# Designing a minibinder for a BLUF domain protein

How can a small helical protein hold a surface that mixes oily side chains with charged ones? It must cover the former while finding partners for the latter. This site on a BLUF domain protein from Methylorubrum extorquens poses that problem, with methionines and isoleucine lying among arginines. Every structure and binding verdict here comes from computation, not measurement.

Target: MIHQLVYYSHNTVPESGRSMISNMREILSASQRNNGRDGITGFLIFDKTYFIQILEGERSRVTDTYNRIARDSRHSTATIINVRDVPARLFPNWTMGGAMRTPEVQEVYLQHGFGGTLQPNRLKSDQVISLALDLQAFEVSRRQEQKLAS

Starting binder: DPISDEVMPDLLSTYHSATMYALKKRNFDYAKEAIGQVKQALKETQEAGDHQADYVKAEVEFLEAELKEAENQ

Modelled complex:
């Protein structure tokens, strides 16, 4: 069984004055550094106000990683949306989505009931997972199209 | 830092693909917004002396050329 933990935290990009790319680089680097050591995979959804992270791996490793994130979040409070055991990883590779809200990405959000700013206190875990799966598929398709056009 | 060095190309690839997709759809406002984010990252990496600044610069130059070409069609 794979332990799956979904949490959100406040995205500090507007307060930092740095570019979105620089702030995402910092968040992703910290996440990948912490997760690569422990065999943790997942998906990161960026939104203007919040980010949502899905962690998958061995139960004690996922729990320890989340506790480190929660303790080290000096500018925001991490909040668990859901925890469950799944028979296999849904996000076997690290990737991200939502960083650039093109009309195509916005359509993916709308299909899952996300029209505007995310309201994390009203998020359902199945809705978040379904969005993340479609964002992952969109990113795979987009990368394949980019490769072929080169 | 090897992990941070790997993350920057992944982020630039995301913005590259979003820009090229927007240009294909002739959505120049979104293409310009995406390029603007890469240009802001270039400025920041140059000011910090980041060893990847030249990599970001090459990406900016490529995307600006693609925008200019698309606008002339």
């Amino acid at each position: 069984m794979i332990h799956q933990l979904v949490y959100y935290s406040h995205n500090t990009v507007p307060e930092s004055g740095r570019s979105m790319i620089s702030n995402m680089r910092e968040i992703l680097s910290a996440s990948q550094r912490n997760n690569g050591r422990d065999g943790i995979t997942g998906f990161l959804i960026f939104d203007k106000t919040y980010f949502i992270q899905i962690l998958e791996g061995e139960r004690s490793r996922v729990t320890d990683t989340y506790n480190r994130i929660a303790r080290d979040s000096r500018h925001s409070t991490a909040t668990i949306i859901n925890v469950r055991d799944v028979p296999a990883r849904l996000f076997p590779n690290w990737t991200m989505g939502g960083a650039m809200r093109t009309p195509e990405v916005q359509e993916v959000y709308l299909q899952h009931g996300f029209g505007g700013t995310l309201q994390p206190n009203r998020l359902k875990s199945d809705q978040v997972i379904s969005l993340a799966l479609d964002l992952q598929a969109f990113e795979v398709s987009r990368r394949q199209e980019q490769k072929l056009a080169s | 830092d090897p992990i941070s060095d790997e993350v920057m190309p992944d982020l630039l690839s995301t913005y590259h693909s979003a820009t090229m997709y927007a240009l294909k759809k002739r959505n120049f406002d979104y293409a310009k917004e995406a390029i603007g984010q890469v240009k802001q990252a270039l400025k920041e990496t140059q000011e910090a002396g980041d060893h990847q600044a030249d990599y970001v610069k090459a990406e900016v130059e490529f995307l600006e050329a693609e925008l200019k070409e698309a606008e002339n069609q």

Edits always concern the binder. Each design is compared with the reference, the best so far, initially the starting binder.

## Design 1

Q: Binder helix 2 meets target Thr102 and Pro103 through Tyr30, Met100 through Ala34, and Ile21 through Ala41. Would tyrosine 30 to histidine, alanine 34 to arginine and alanine 41 to isoleucine be a gain or a loss?

A: A large predicted loss, with no reliable complex. Bulkier replacements for the alanines may crowd the interface.

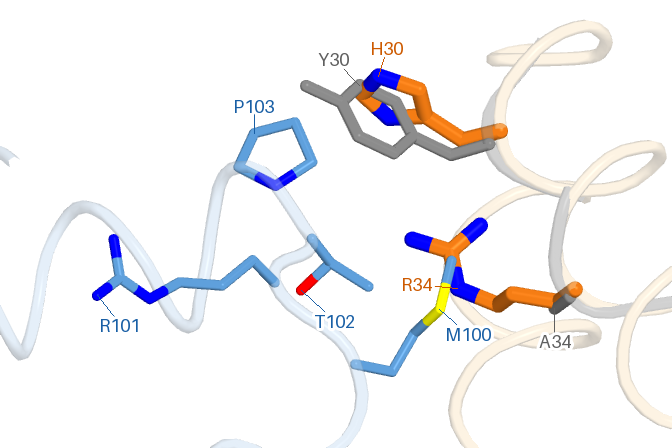
Tyrosine 30 to histidine and alanine 34 to arginine, overlaid on the reference pose near target Met100 and Pro103, with old side chains gray, new ones orange and target residues blue. Here and below, any dashes link polar atoms that lie close in one sampled model; the text counts only contacts that most of the models share.

## Design 2

Q: Binder Ala18, in helix 1, touches target Met100. Glu44, in helix 2, rests on target Arg18 and hydrogen-bonds to Ser19 and Ser22. Do alanine 18 to tryptophan and glutamate 44 to histidine strengthen, weaken or preserve binding?

A: They weaken it greatly, by this estimate. Placement becomes uncertain; tryptophan may not fit, and histidine may poorly mimic the carboxylate.

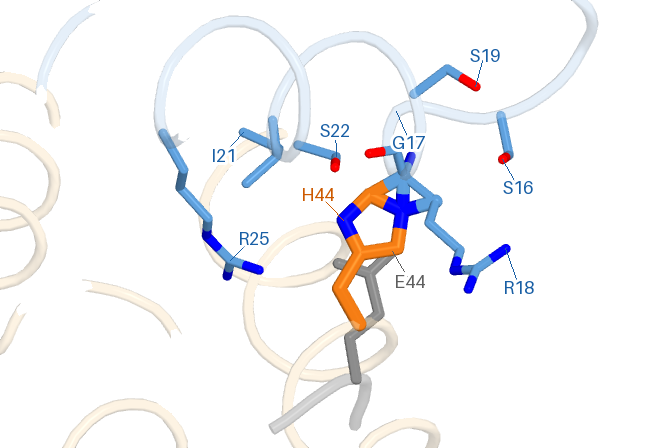
Glutamate 44 to histidine near target Ser19 and Ser22.

## Design 3

Q: Binder Tyr15, in helix 1, covers target Ile21, Met24 and Met100, while Tyr30 meets Thr102 and Pro103. Do tyrosine 15 to leucine and tyrosine 30 to phenylalanine affect binding?

A: They seem to: predicted binding weakens sharply. Leu15 trades target Met24 for Met20, and Phe30 trades Pro103 for Met100. Leucine may fill this hydrophobic patch less well than a ring.

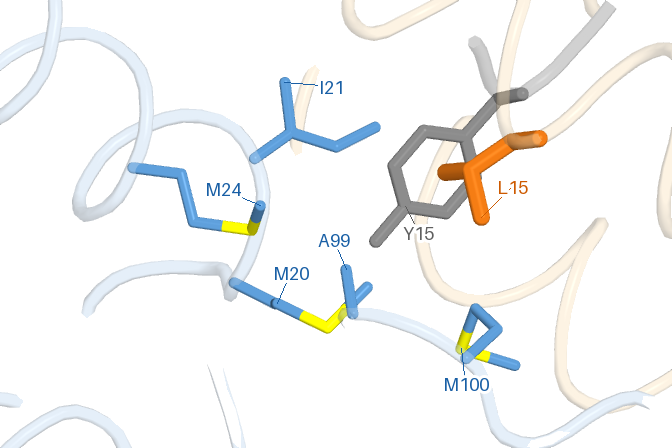
Tyrosine 15 to leucine near target Met20, Ile21, Met24 and Met100.

## Design 4

Q: Binder Glu33, in helix 2, leans on target Met100, and Glu44 bonds to Ser19 and Ser22. Do glutamate 33 to glutamine and glutamate 44 to alanine make the binder stick better?

A: No, predicted binding is much worse, without a dependable pose. Alanine cannot make glutamate's side-chain hydrogen bonds, a plausible cost.

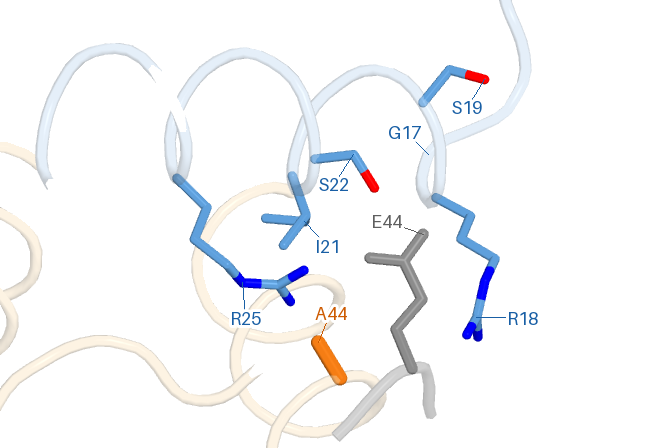
Glutamate 44 to alanine near target Ser19 and Ser22.

## Design 5

Q: Binder Ile3, early in helix 1, touches target Ser29 and Arg33; Glu33 meets Met100, and Glu44 the serines. Are isoleucine 3 to lysine, glutamate 33 to aspartate and glutamate 44 to lysine neutral?

A: No, they are computed to be very detrimental, leaving the docking unresolved. Both lysines could face repulsion from target arginines.

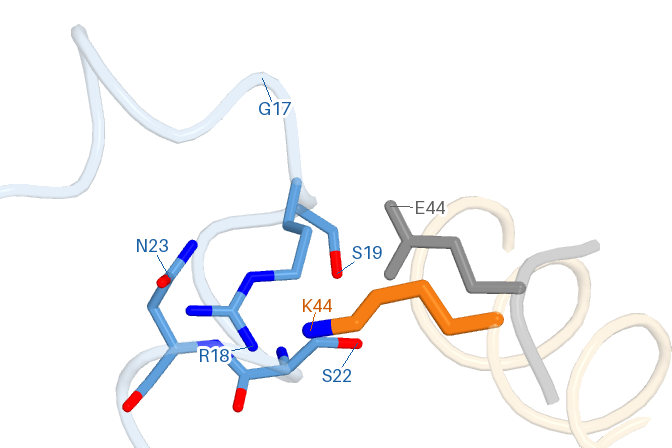
Glutamate 44 to lysine, overlaid on the reference pose near target Arg18 and Ser19.

## Design 6

Q: Binder Ala18 and Glu33 flank target Met100, while Tyr21, in helix 1, touches Glu104 and Glu145. True or false: alanine 18 to arginine, tyrosine 21 to phenylalanine and glutamate 33 to serine weaken binding.

A: True, predicted binding falls steeply, and no clear arrangement emerges. Arginine may be too large for alanine's place.

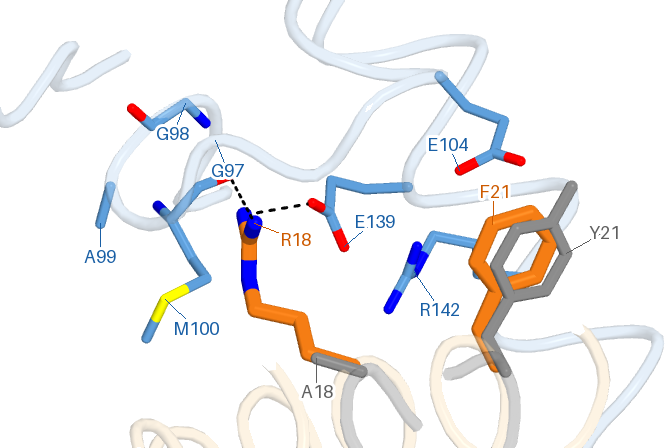
Alanine 18 to arginine and tyrosine 21 to phenylalanine near target Met100 and Glu104.

## Design 7

Q: Binder Met8, in helix 1, contacts target Ile21 and Arg25; Tyr30 meets Thr102 and Pro103, and Glu44 the serines. Would methionine 8 to proline, tyrosine 30 to leucine and glutamate 44 to alanine be a gain or a loss?

A: A heavy predicted loss, with no trustworthy pose. Proline may disrupt the helix, while alanine gives up hydrogen bonds.

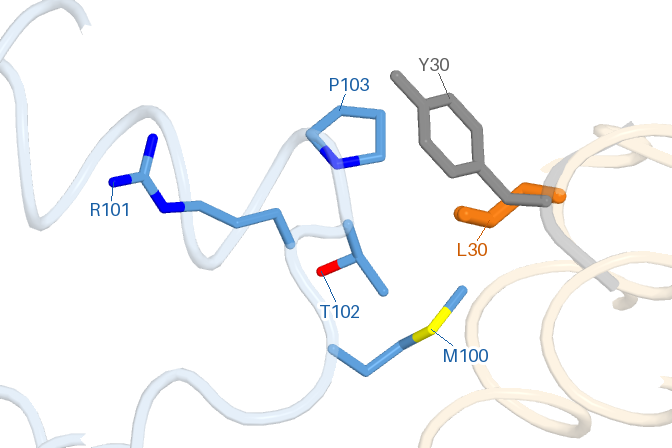
Tyrosine 30 to leucine, overlaid on the reference pose near target Thr102 and Pro103.

## Design 8

Q: The binder's terminal Asp1 pairs with target Arg33, and Glu44 with Ser19 and Ser22. What is your estimate for aspartate 1 to glutamate and glutamate 44 to methionine?

A: Much weaker binding, by this estimate, and uncertain geometry. The first edit preserves charge, so suspicion falls on methionine, a poor hydrogen-bond acceptor.

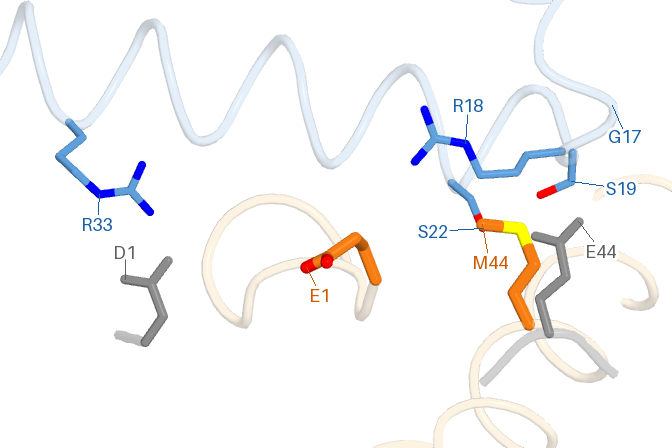
Glutamate 44 to methionine and aspartate 1 to glutamate, overlaid on the reference pose near target Ser19, Ser22 and Arg33.

## Design 9

Q: Binder Ser13, in helix 1, bonds through its backbone to target Arg142, while Glu44 holds the serines. Do serine 13 to isoleucine and glutamate 44 to arginine affect binding?

A: They seem to: predicted binding drops severely, with no convincing complex. Isoleucine may obstruct the backbone's approach, and arginine cannot stand in for an acceptor.

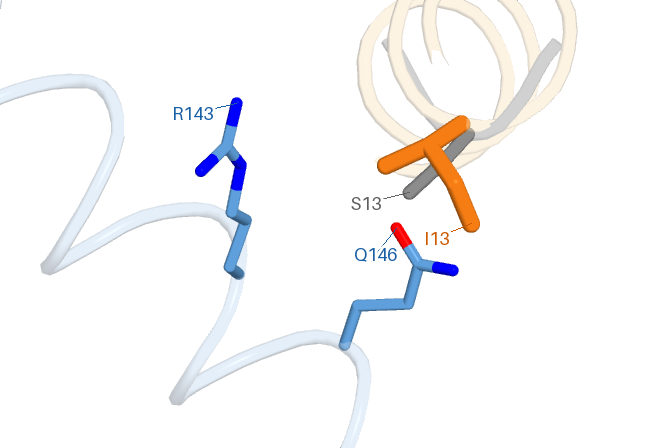
Serine 13 to isoleucine, overlaid on the reference pose near target Arg143 and Gln146.

## Design 10

Q: Binder Gln40, in helix 2, touches target Ser19, and Gln52, in helix 3, hydrogen-bonds to Arg25. Do glutamine 40 to leucine and glutamine 52 to glutamate make the binder stick better?

A: Yes, predicted binding improves greatly, making this the reference. Leu40 still meets target Ser19, while Glu52 only grazes Arg25. Binder Asp10, Ser13 and Ser17 gain contacts with target Arg143, Arg142 and Glu104, respectively, though packing on Leu28 and Met96 recedes. Leucine may steady its helix, but neither edit is tested alone.

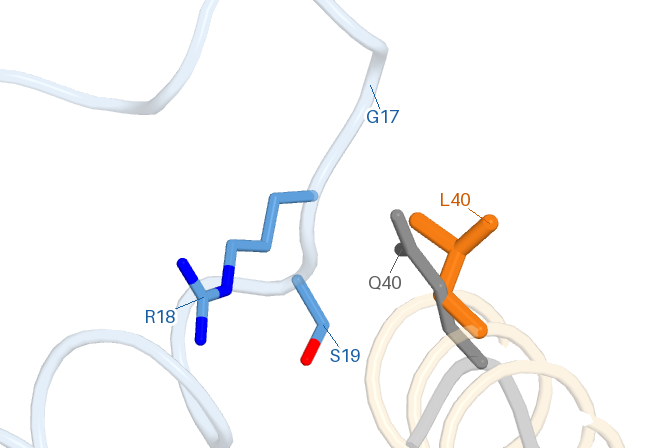
Glutamine 40 to leucine near target Arg18 and Ser19.

## Design 11

Q: Binder Ile3 now lacks a steady partner, Ala18 touches target Thr102, and Ala41 meets Ile21. Are isoleucine 3 to glutamine, alanine 18 to glycine and alanine 41 to leucine neutral?

A: No, they are highly detrimental in the model. Gln3 and Gly18 make only faint contact. Leu41 reaches target Ile21 and Ser22, but binder Asp10 loses target Arg143. Leucine's bulk may shift the binder.

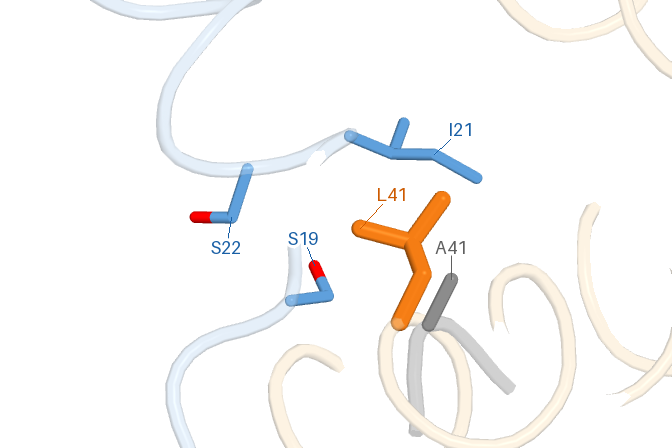
Alanine 41 to leucine near target Ile21 and Ser22.

## Design 12

Q: Binder Ser13 bonds to target Arg142 and Gln146; His16 brushes Gln146, and Glu52 brushes Arg25. True or false: serine 13 to glycine, histidine 16 to arginine and glutamate 52 to methionine weaken binding.

A: False, predicted binding is stronger, and this becomes the reference. Gly13 bonds to both partners through its backbone, while Arg16 and Met52 stay peripheral. Binder Asp5 gains a salt bridge to target Arg25, and Tyr15 loses target Met24. Glycine may allow a closer approach, though credit cannot be apportioned.

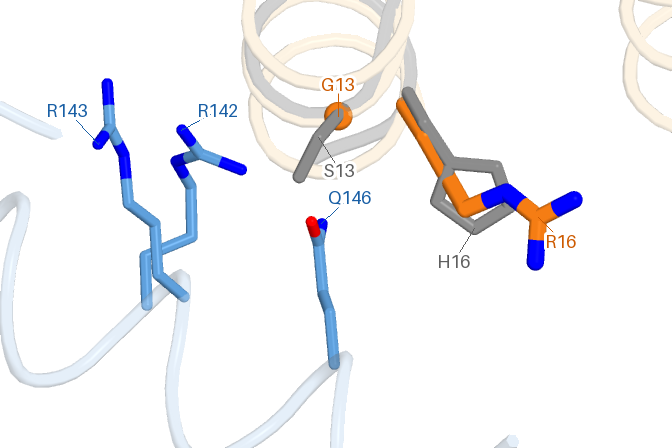
Serine 13 to glycine and histidine 16 to arginine near target Arg142 and Gln146.

## Design 13

Q: Along binder helix 1, Ser4 bonds to target Arg25, Leu12 skims Ile21, and Ser17 bonds to Glu104 and touches Arg142. Would serine 4 to histidine, leucine 12 to phenylalanine and serine 17 to histidine be a gain or a loss?

A: A large predicted loss. His17 keeps its partners and Phe12 settles against target Ile21, but binder Met8 and Val38 leave it. His4 and Asp5 no longer bond to target Arg25, which may be decisive.

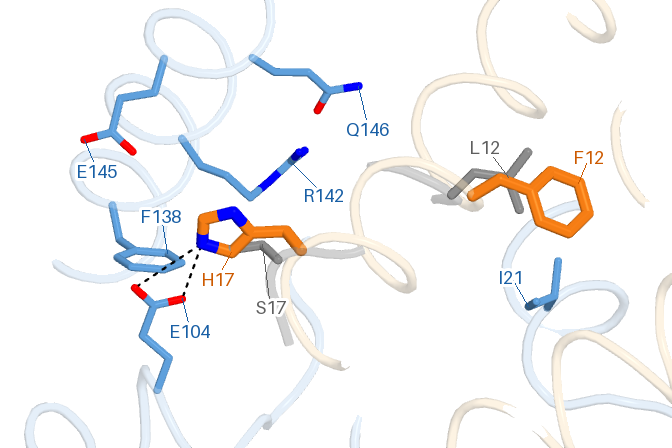
Serine 17 to histidine and leucine 12 to phenylalanine near target Ile21, Glu104 and Arg142.

## Design 14

Q: Binder Val7, in helix 1, rests on target Arg25 and Leu28, while Gly13 bonds to Arg142 and Gln146. Do valine 7 to tyrosine and glycine 13 to tyrosine strengthen, weaken or preserve binding?

A: They weaken it considerably, by this estimate. Tyr7 gains a hydrogen bond to target Gln32, but Tyr13 merely leans on its partners, and binder Thr14 loses its bond to target Arg142. The rings may prop helix 1 away.

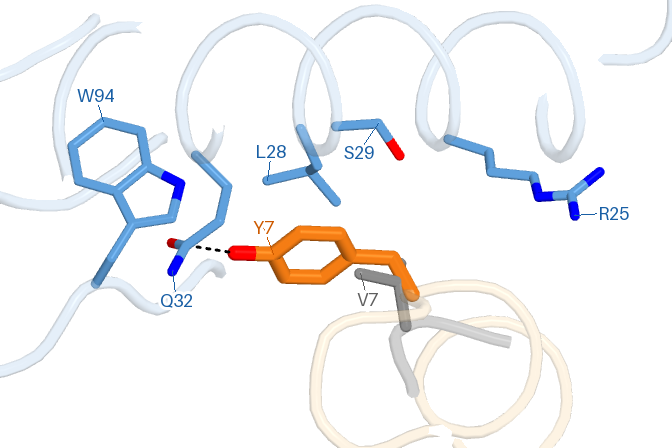
Valine 7 to tyrosine near target Leu28, Ser29 and Gln32.

## Design 15

Q: Binder Tyr21 lies against target Pro103 and Glu104; Asp29 (helix 2) and Tyr55 (helix 3) have no lasting partners. Do tyrosine 21 to phenylalanine, aspartate 29 to alanine and tyrosine 55 to lysine affect binding?

A: They don't appear to in the prediction, so the reference stands. Phe21 keeps both contacts, suggesting the hydroxyl is dispensable, and the other two stay off the interface. Binder Asp5 loses its salt bridge without evident cost.

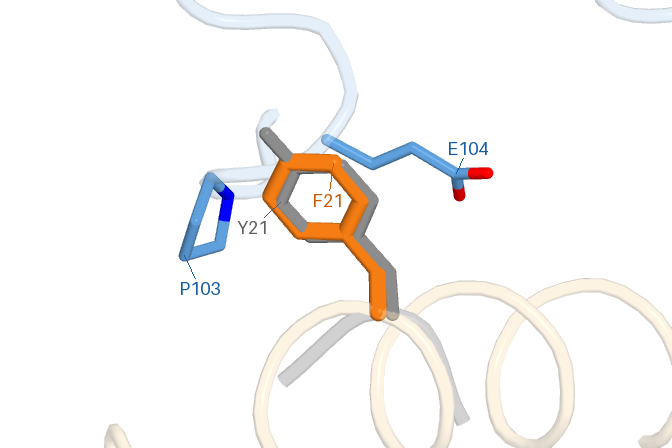
Tyrosine 21 to phenylalanine near target Pro103 and Glu104.

## Design 16

Q: Binder Thr14 touches target Met100 and bonds to Arg142, while Gln37, in helix 2, bonds to the backbone of target Met20. Do threonine 14 to aspartate and glutamine 37 to leucine make the binder stick better?

A: No, predicted binding is far worse, with no credible pose. Aspartate may bury a charge against methionine, and leucine's side chain cannot hydrogen-bond.

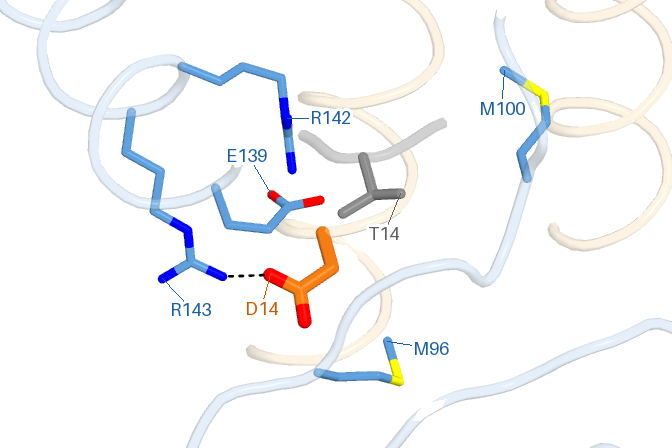
Threonine 14 to aspartate near target Met100 and Arg142.

## Design 17

Q: Binder Arg16 skims target Gln146, while Val38 and Ala41, in helix 2, press on target Ile21. Are arginine 16 to phenylalanine, valine 38 to proline and alanine 41 to glycine neutral?

A: No, they are predicted to be very detrimental. Phe16 stays marginal, and Pro38 and Gly41 scarcely reach target Ile21. Both may also destabilize their helix.

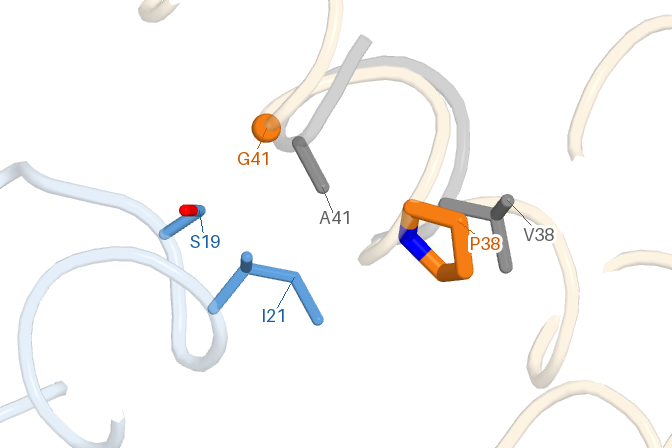
Alanine 41 to glycine and valine 38 to proline near target Ser19 and Ile21.

## Design 18

Q: Binder Gly13 bonds to target Arg142 and Gln146, and Gln37 to the backbone of target Met20. True or false: glycine 13 to proline and glutamine 37 to aspartate weaken binding.

A: True, predicted binding is much weaker. Asp37 bonds to the backbones of target Met20 and Ile21, but Pro13 loses both its hydrogen bonds. Proline probably distorts helix 1, outweighing any gain.

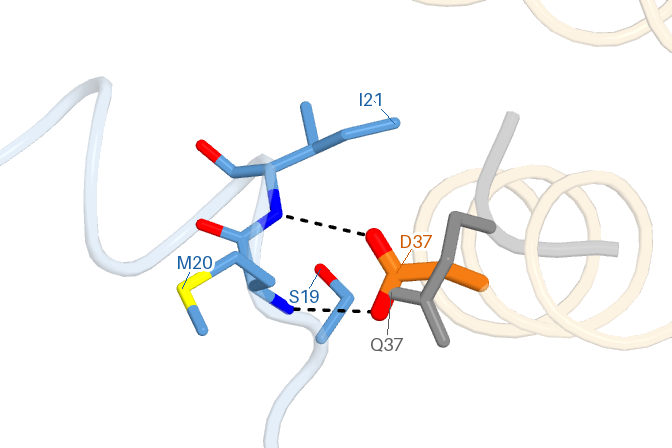
Glutamine 37 to aspartate near target Ser19, Met20 and Ile21.

## What this target wants

Design 12 is the best overall, with predicted binding far above the start. It carries Gly13, Arg16, Leu40 and Met52.

Final binder: DPISDEVMPDLLGTYRSATMYALKKRNFDYAKEAIGQVKLALKETQEAGDHMADYVKAEVEFLEAELKEAENQ

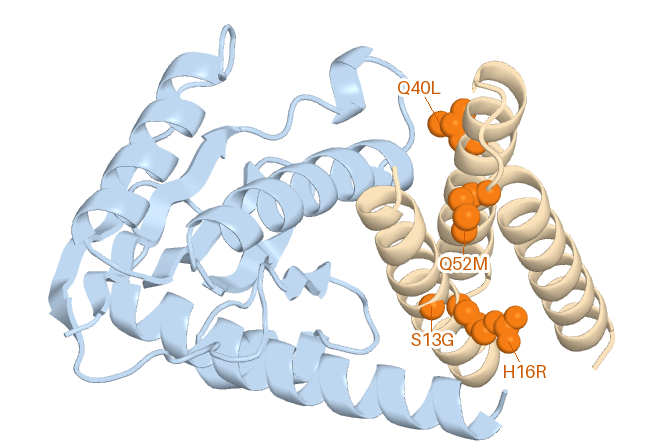
The final complex, target pale blue and binder pale orange, with side chains that differ from the start as orange spheres.

The predictions favor a hydrophobic center: binder Met8, Leu11, Tyr15, Val38 and Ala41 around target Ile21, with Thr14 and Tyr15 against target Met100. Alanine suits binder positions 18 and 41, and an aromatic ring at 21 covers target Pro103.

Around that center, they favor hydrogen-bond partners and acids. Binder Glu44 holds target Ser19 and Ser22, and every design replacing it fares badly, though always alongside other edits. Binder Gln37 reaches the target backbone, Ser4 bonds to target Arg25, and aspartates pair with target Arg25, Arg33 and Arg143. A small residue at binder position 13 appears to keep the backbone close to target Arg142.

The predictions discourage prolines within the contacting helices, bulk in place of small interface residues, and edits that strip hydrogen bonds from the rim.